# A helical minibinder against a DUF3847 protein

The target is a DUF3847 domain-containing protein from Lactobacillaceae. Its site is mostly helical, with a short strand and loops, and mixes aromatic and aliphatic side chains with charged ones.

Target sequence: MNILENNSIKKSESKLKELEKKKAALNEKIKLERNKLNAKKRKERTKRLIEKGAVLESLQGSNAENLAPDQTLDWIRQNIASEKEKGLVRQLKVTQDELKFFKRTAKKWTLTNDDGSKITVTEFIHQQWLSKNKQAPKN

The starting binder has 94 residues: SEEEDEREIKYIAKKFVDFMADVKKKYDEIKELEKEIGKKEAKEEIEELILDAKDSFIDFVREMEREFGKNPGFQPLRILMTLLFNAFVSAMEN

This is the structural model for those sequences.
């Protein structure tokens, strides 16, 4: 363990210092990339929340912007579980104009029986219903 | 012709009755099953049946309109069928 081995030790120490510098530089680069990723995730979260809020407010209607977050929660609890049913009710609704049209025309609208007699469309449906539900099983 | 128009109205009405009878059969089956699964579970099954029936009725009406919408009797029949279907659903909900 003499001075003659000192040069070999110095070369190894220099290489180790260089590797430690490269490690530190990589750690700084990793930290910067992690910060970029986190900032990007926050931006995407904000965009996602805004887009979902816009969808929700379109369902709530013209008064949506006047509802506090707690009022919106209550609205969701009262309406969203039944939103499919409310959509079906709107599609199944008979308007007042349609009802007036029906009252003027369809209630007196007749079909011709095989024997030439007249039957209203309403009574025809009633007869079909009775026939369908009174069929007994055959043995 | 007027004879063809009447045949189409009778056809639609018969198909509607078949549909309604099928829904009633399913309802009666759930009411019989109620004895085994209880009233709460049967109510949930009836609610599901009603949703499916509403979807099916809307599809039926759209199909009949595509095929027979030019028939002068279609709109009165559609209104009548909708009123009858809504009354039937209301009865199932009670």
């Amino acid at each position: 363990m003499n001075i003659l081995e000192n040069n070999s030790i110095k070369k190894s120490e220099s290489k180790l210092k260089e590797l430690e510098k490269k490690k530190a530089a990589l750690n700084e680069k990793i930290k910067l990339e992690r910060n970029k990723l986190n900032a990007k995730k926050r931006k995407e979260r904000t965009k996602r929340l805004i887009e979902k809020g816009a969808v929700l407010e379109s369902l709530q209607g013209s008064n949506a912007e006047n509802l506090a977050p707690d009022q919106t929660l209550d609205w969701i609890r009262q309406n969203i579980a039944s939103e499919k049913e409310k959509g079906l009710v709107r599609q199944l609704k008979v308007t007042q104009d349609e009802l007036k049209f029906f009252k003027r025309t369809a209630k007196k609208w007749t079909l011709t029986n095989d024997d030439g007699s007249k039957i209203t469309v309403t009574e025809f449906i009633h007869q079909q219903w009775l026939s369908k539900n009174k069929q007994a099983p055959k043995n | 012709s007027e004879e063809e128009d009447e045949r189409e109205i009778k056809y639609i009405a018969k198909k509607f009755v078949d549909f309604m009878a099928d829904v009633k059969k399913k309802y009666d089956e759930i009411k019989e099953l109620e004895k085994e699964i209880g009233k709460k579970e049967a109510k949930e099954e009836i609610e599901e049946l009603i949703l499916d029936a509403k979807d099916s009725f809307i599809d039926f009406v759209r199909e009949m309109e595509r095929e027979f919408g030019k028939n002068p009797g279609f709109q009165p029949l559609r209104i009548l069928m909708t009123l009858l279907f809504n009354a039937f659903v209301s009865a199932m909900e009670n």

Every structure and every effect on binding described here is a computed prediction, not a measurement. Each variant is made from the baseline, the best design up to that point, and compared with it.

## The faces of helices 1 and 3

The variant E6R+I58T+L83I is less likely to bind, by the model. The pose shifts, and binder position 6 trades the target's L111 and T112 for hydrogen bonds to T110. T58 only grazes target L92, while I83 keeps target V94 but loses F102. Thinner hydrophobic packing may be the cost, though no substitution is isolated.

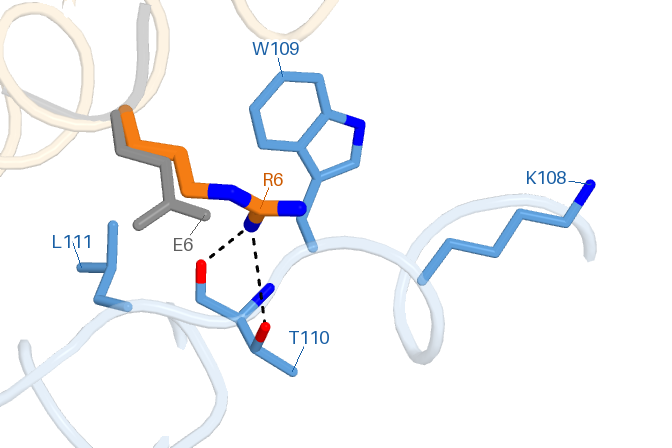
E6R near target T110 and L111, with the old binder overlaid on the new pose, the old side chain gray, the new orange and target residues blue. Dashes in these pictures mark polar contacts in a single prediction; a bond that most other predictions lack is treated as absent in the text.

For M20K+L80S, the predicted effect is negative. Binder K20 stays on target W129 and adds a hydrogen bond to N133. Binder L80 lies against the target's F102, T122 and I125, whereas serine offers only a hydrogen bond to T122. The polar bonds apparently fail to repay the lost packing.

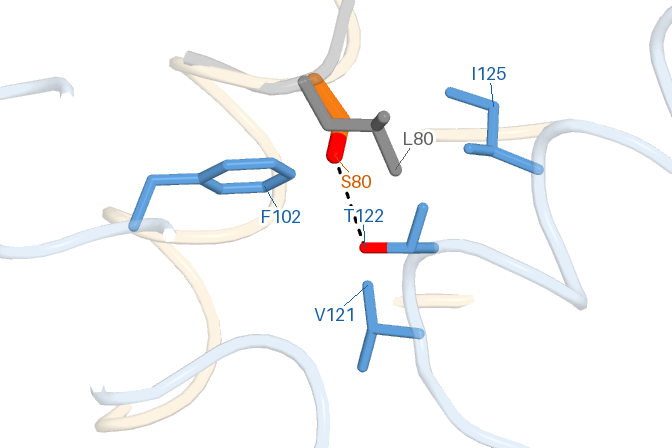
L80S with target F102, V121, T122 and I125.

A21E+L83S+F88Y is expected to reduce affinity. Binder E21 rests on target K132 as alanine does, forming no salt bridge, and position 88 loses a marginal touch with target W129. The likeliest cost is at binder position 83, where the small, polar serine gives up the target's V94 and F102.

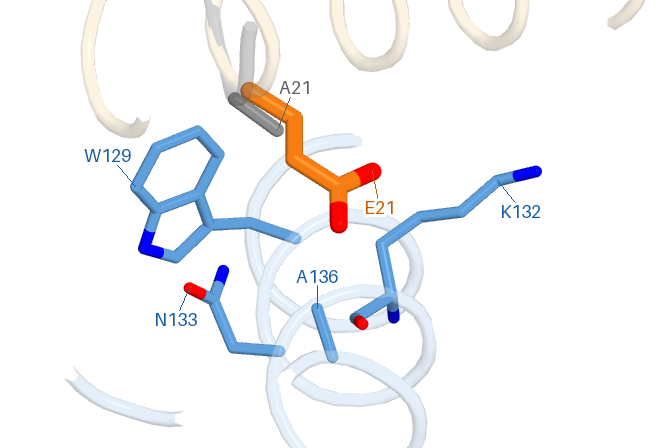
A21E near target W129, K132 and N133, with the old binder overlaid.

L80M alone leaves predicted affinity about the same. Methionine keeps leucine's target partners and also reaches W109 and V121. Either hydrophobic side chain seems to suit this pocket, and leucine stays.

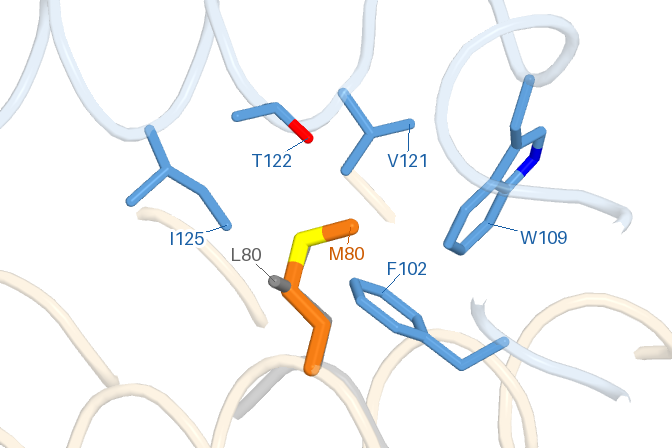
L80M among target F102, W109, V121, T122 and I125.

With M20H+L80S, binding is less likely, by the model. No reliable pose emerges, so contacts cannot explain the result. Serine at binder position 80 is again a suspect, but both times it comes with a substitution at position 20.

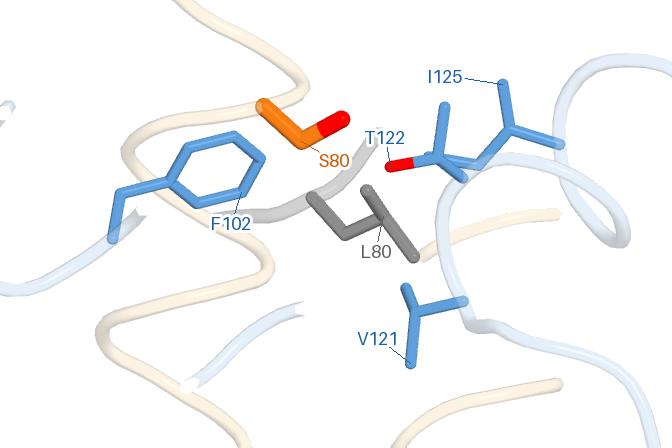
L80S beside target F102, T122 and I125.

The predicted effect of L84T is roughly neutral, and it is not kept. Threonine lets go of target I125, while binder L83 gains target L99 and binder L80 loses target T122. Leucine's contact at position 84 appears dispensable.

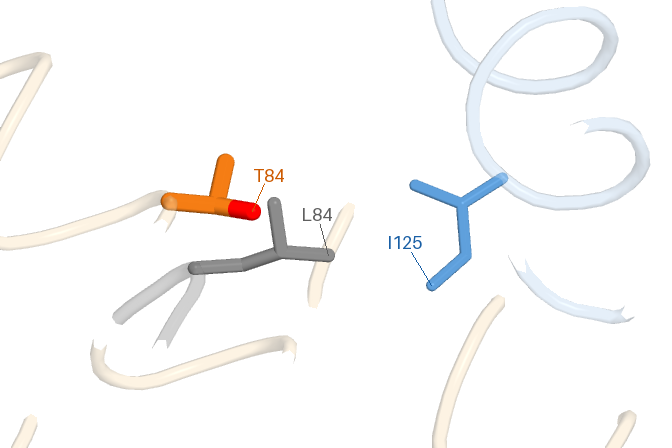
L84T and target I125.

K24N+F57M+G73I has a negative predicted effect. Binder N24 and M57 retain the target's W129 and L92, respectively. Binder I73 settles on target W109, which binder I9 leaves. These modest exchanges offer no clear explanation.

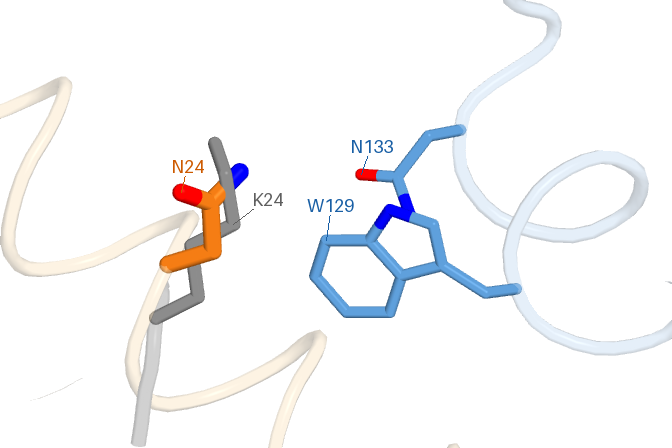
K24N with target W129 and N133.

## Around the start of helix 3

P76L is expected to enhance affinity and becomes the baseline. Proline touches the target's F101, A106 and W109; leucine exchanges A106 for F102. A larger, flexible hydrocarbon plausibly fits these aromatic rings better, and it restores the backbone NH that proline lacks. Farther away, binder L33, E45 and E65 gain contacts with target R34, N38 and L88, respectively.

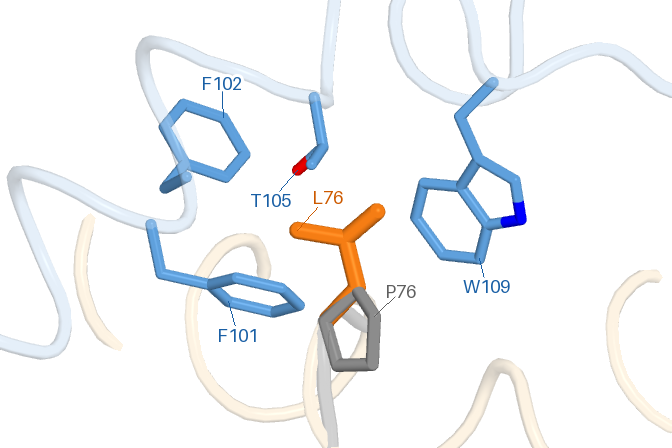
P76L among target F101, F102, T105 and W109, with the old binder overlaid.

For E48W+L76E, the predicted effect is strongly negative. Binder W48 packs against target L49, sacrificing glutamate's salt bridge to target R42. Binder E76 hydrogen-bonds to target T105 but loses F102, and brings a charge among aromatic rings, where shedding water is probably costly. The pose shifts and the distant contacts that came with P76L vanish. Either substitution could contribute.

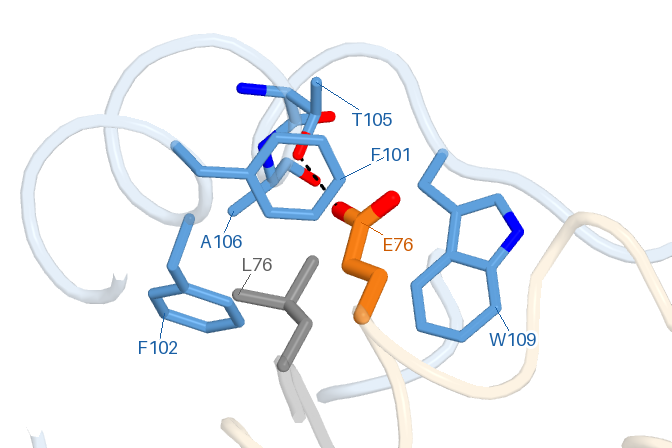
L76E with target F101, F102, T105 and W109.

Q75Y+L77M is more likely to bind, by the model, and both substitutions are carried forward. Binder Q75 has no lasting partner, but tyrosine lies against target F101, which binder I79 releases. Binder M77 keeps target W109 and extends to I125. Fuller coverage of the hydrophobic patch may explain the gain, which belongs to the pair.

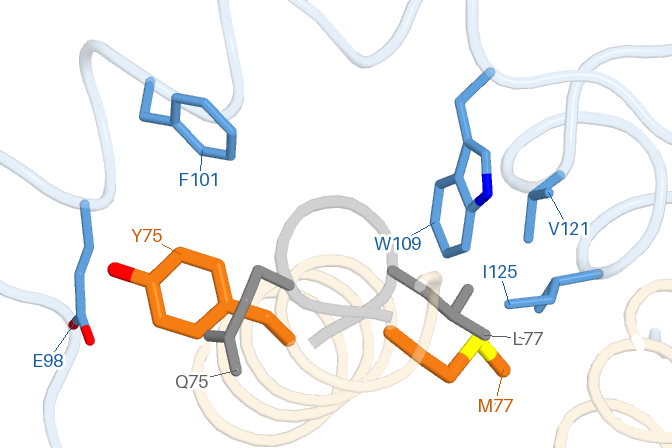
Q75Y and L77M near target F101, W109 and I125.

## The flanks of the site

A21L+L83F is expected to reduce affinity. Binder L21 spreads from target K132 onto W129 and N133, but binder F83 retains only target L99, losing V94 and F102. Isoleucine, serine and phenylalanine at position 83 all lose F102, suggesting that leucine's shape matters, although each comes with other substitutions.

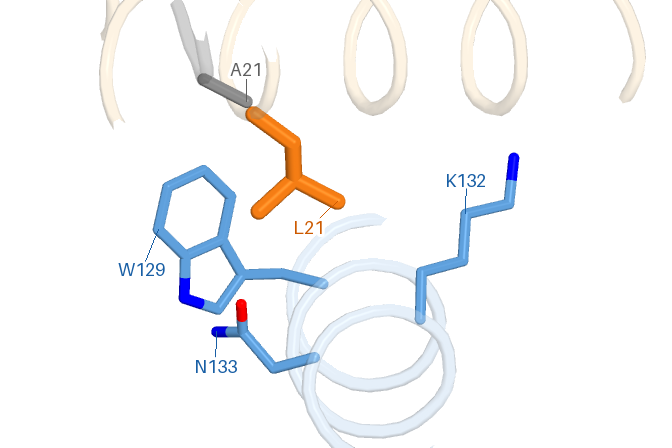
A21L against target W129, K132 and N133.

E45D+R62V makes little predicted difference and is set aside. Binder position 45 moves from brushing target N38 to a salt bridge with R34, while valine at 62, like arginine, scarcely reaches target L88. An exposed ion pair may gain little over interactions with water.

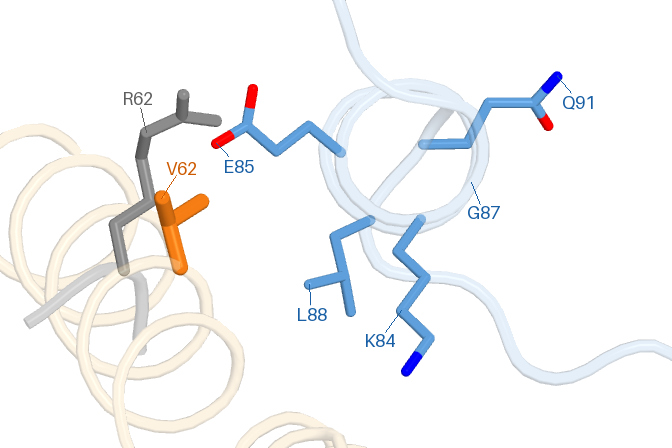
R62V near target E85, L88 and Q91.

Expected affinity is also essentially unchanged with E45Q+R62H, so the baseline stands. Binder Q45 rests on target R34, and binder H62 on target L88. Added contact at these positions seems to count for little.

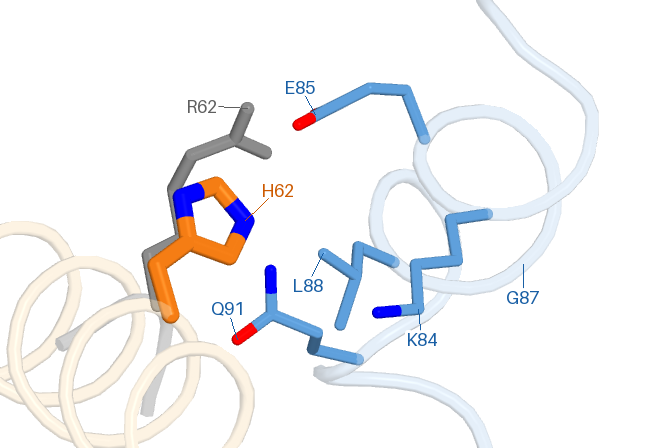
R62H beside target E85, L88 and Q91.

## Helix 2 and the target helix around L88

The predicted effect of E47R+L51I+K54R is positive, and all three enter the baseline. In a shifted pose, binder R47 forms a salt bridge with target E85, where glutamate had no steady partner. Binder position 51 moves from target R45 to E85. Lysine at 54 makes no stable contact in the preceding baseline, but arginine lies along the target's L88, V89 and L92. Complementary charge and long-chain packing may work together here.

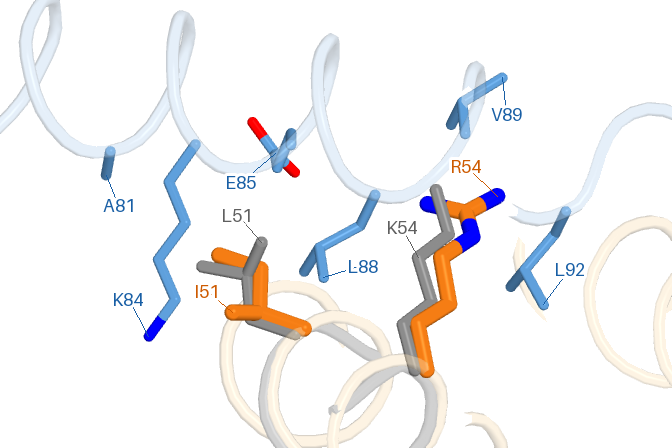
K54R and L51I near target E85, L88, V89 and L92, with the old binder overlaid.

I9L+I58F+I79L is less likely to bind, by the model. Binder L9 keeps target L111 but loses W109 and V121, F58 swaps target Q91 for R90, and L79 adds target V94. The pose moves, and binder R47 and I51 part from target E85, as R54 does from L88. All three side chains remain hydrophobic, so shape is the probable problem.

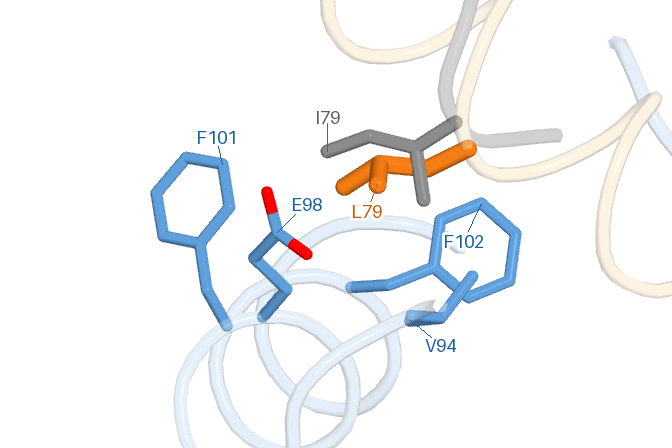
I79L with target V94, E98, F101 and F102.

R54E by itself is expected to reduce affinity. Glutamate loses the target's L88 and V89 and barely reaches L92. As the pose shifts, binder R47 and I51 also leave target E85. The shorter, acidic side chain probably packs less well and may be repelled by E85. This supports a role for position 54 without separating arginine's advantage over lysine.

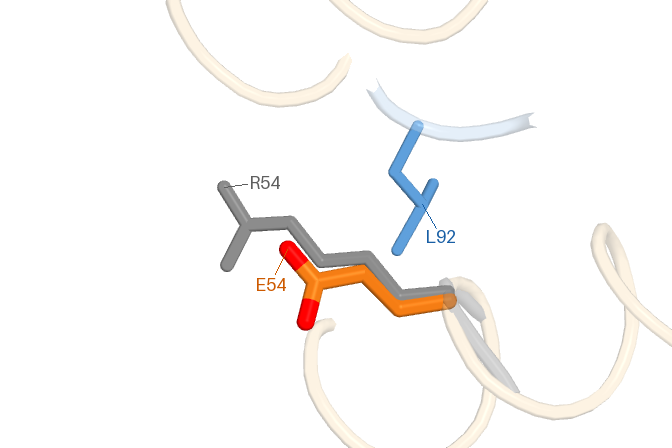
R54E and target L92, with the old binder overlaid.

## The interface as a whole

The best design combines E47R+L51I+K54R+Q75Y+L76+M77 changes, that is, the helix 2 trio with Q75Y+P76L+L77M. By the model, it is far more likely to bind than the starting design, and its interface is predicted with confidence.

Final sequence: SEEEDEREIKYIAKKFVDFMADVKKKYDEIKELEKEIGKKEAKEEIRELIIDARDSFIDFVREMEREFGKNPGFYLMRILMTLLFNAFVSAMEN

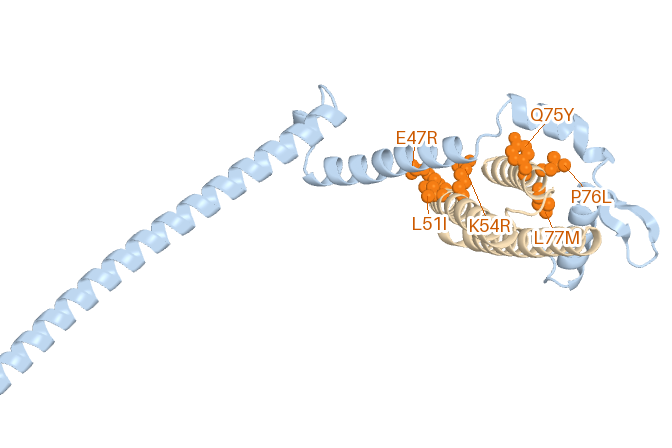
The final complex, with the target pale blue, the binder pale orange and side chains that differ from the start as orange spheres.

The predictions favor hydrophobic side chains on binder helix 3 against the target's F101, F102, W109 and I125. Leucine at 76 has the most direct support, with tyrosine at 75 and methionine at 77 favored as a pair. Position 80 accepts leucine or methionine, and leucine remains the preferred choice at 83, beside target V94, L99 and F102.

On binder helix 2, they favor arginine at 47 opposite target E85, isoleucine at 51, and arginine at 54 along target L88, V89 and L92. Helix 1 keeps its original face, including I9 on target W109, L111 and V121, M20 on target W129, and D18 paired with target K132, although none of these is tested alone.

The predictions argue against glutamate at binder position 54 and, less directly, against a charge at 76, serine at 80 or 83, and reshaping the isoleucines at 9, 58 and 79 together. Binder positions 45, 62 and 84 appear tolerant, but the substitutions tried there bring no expected gain in affinity.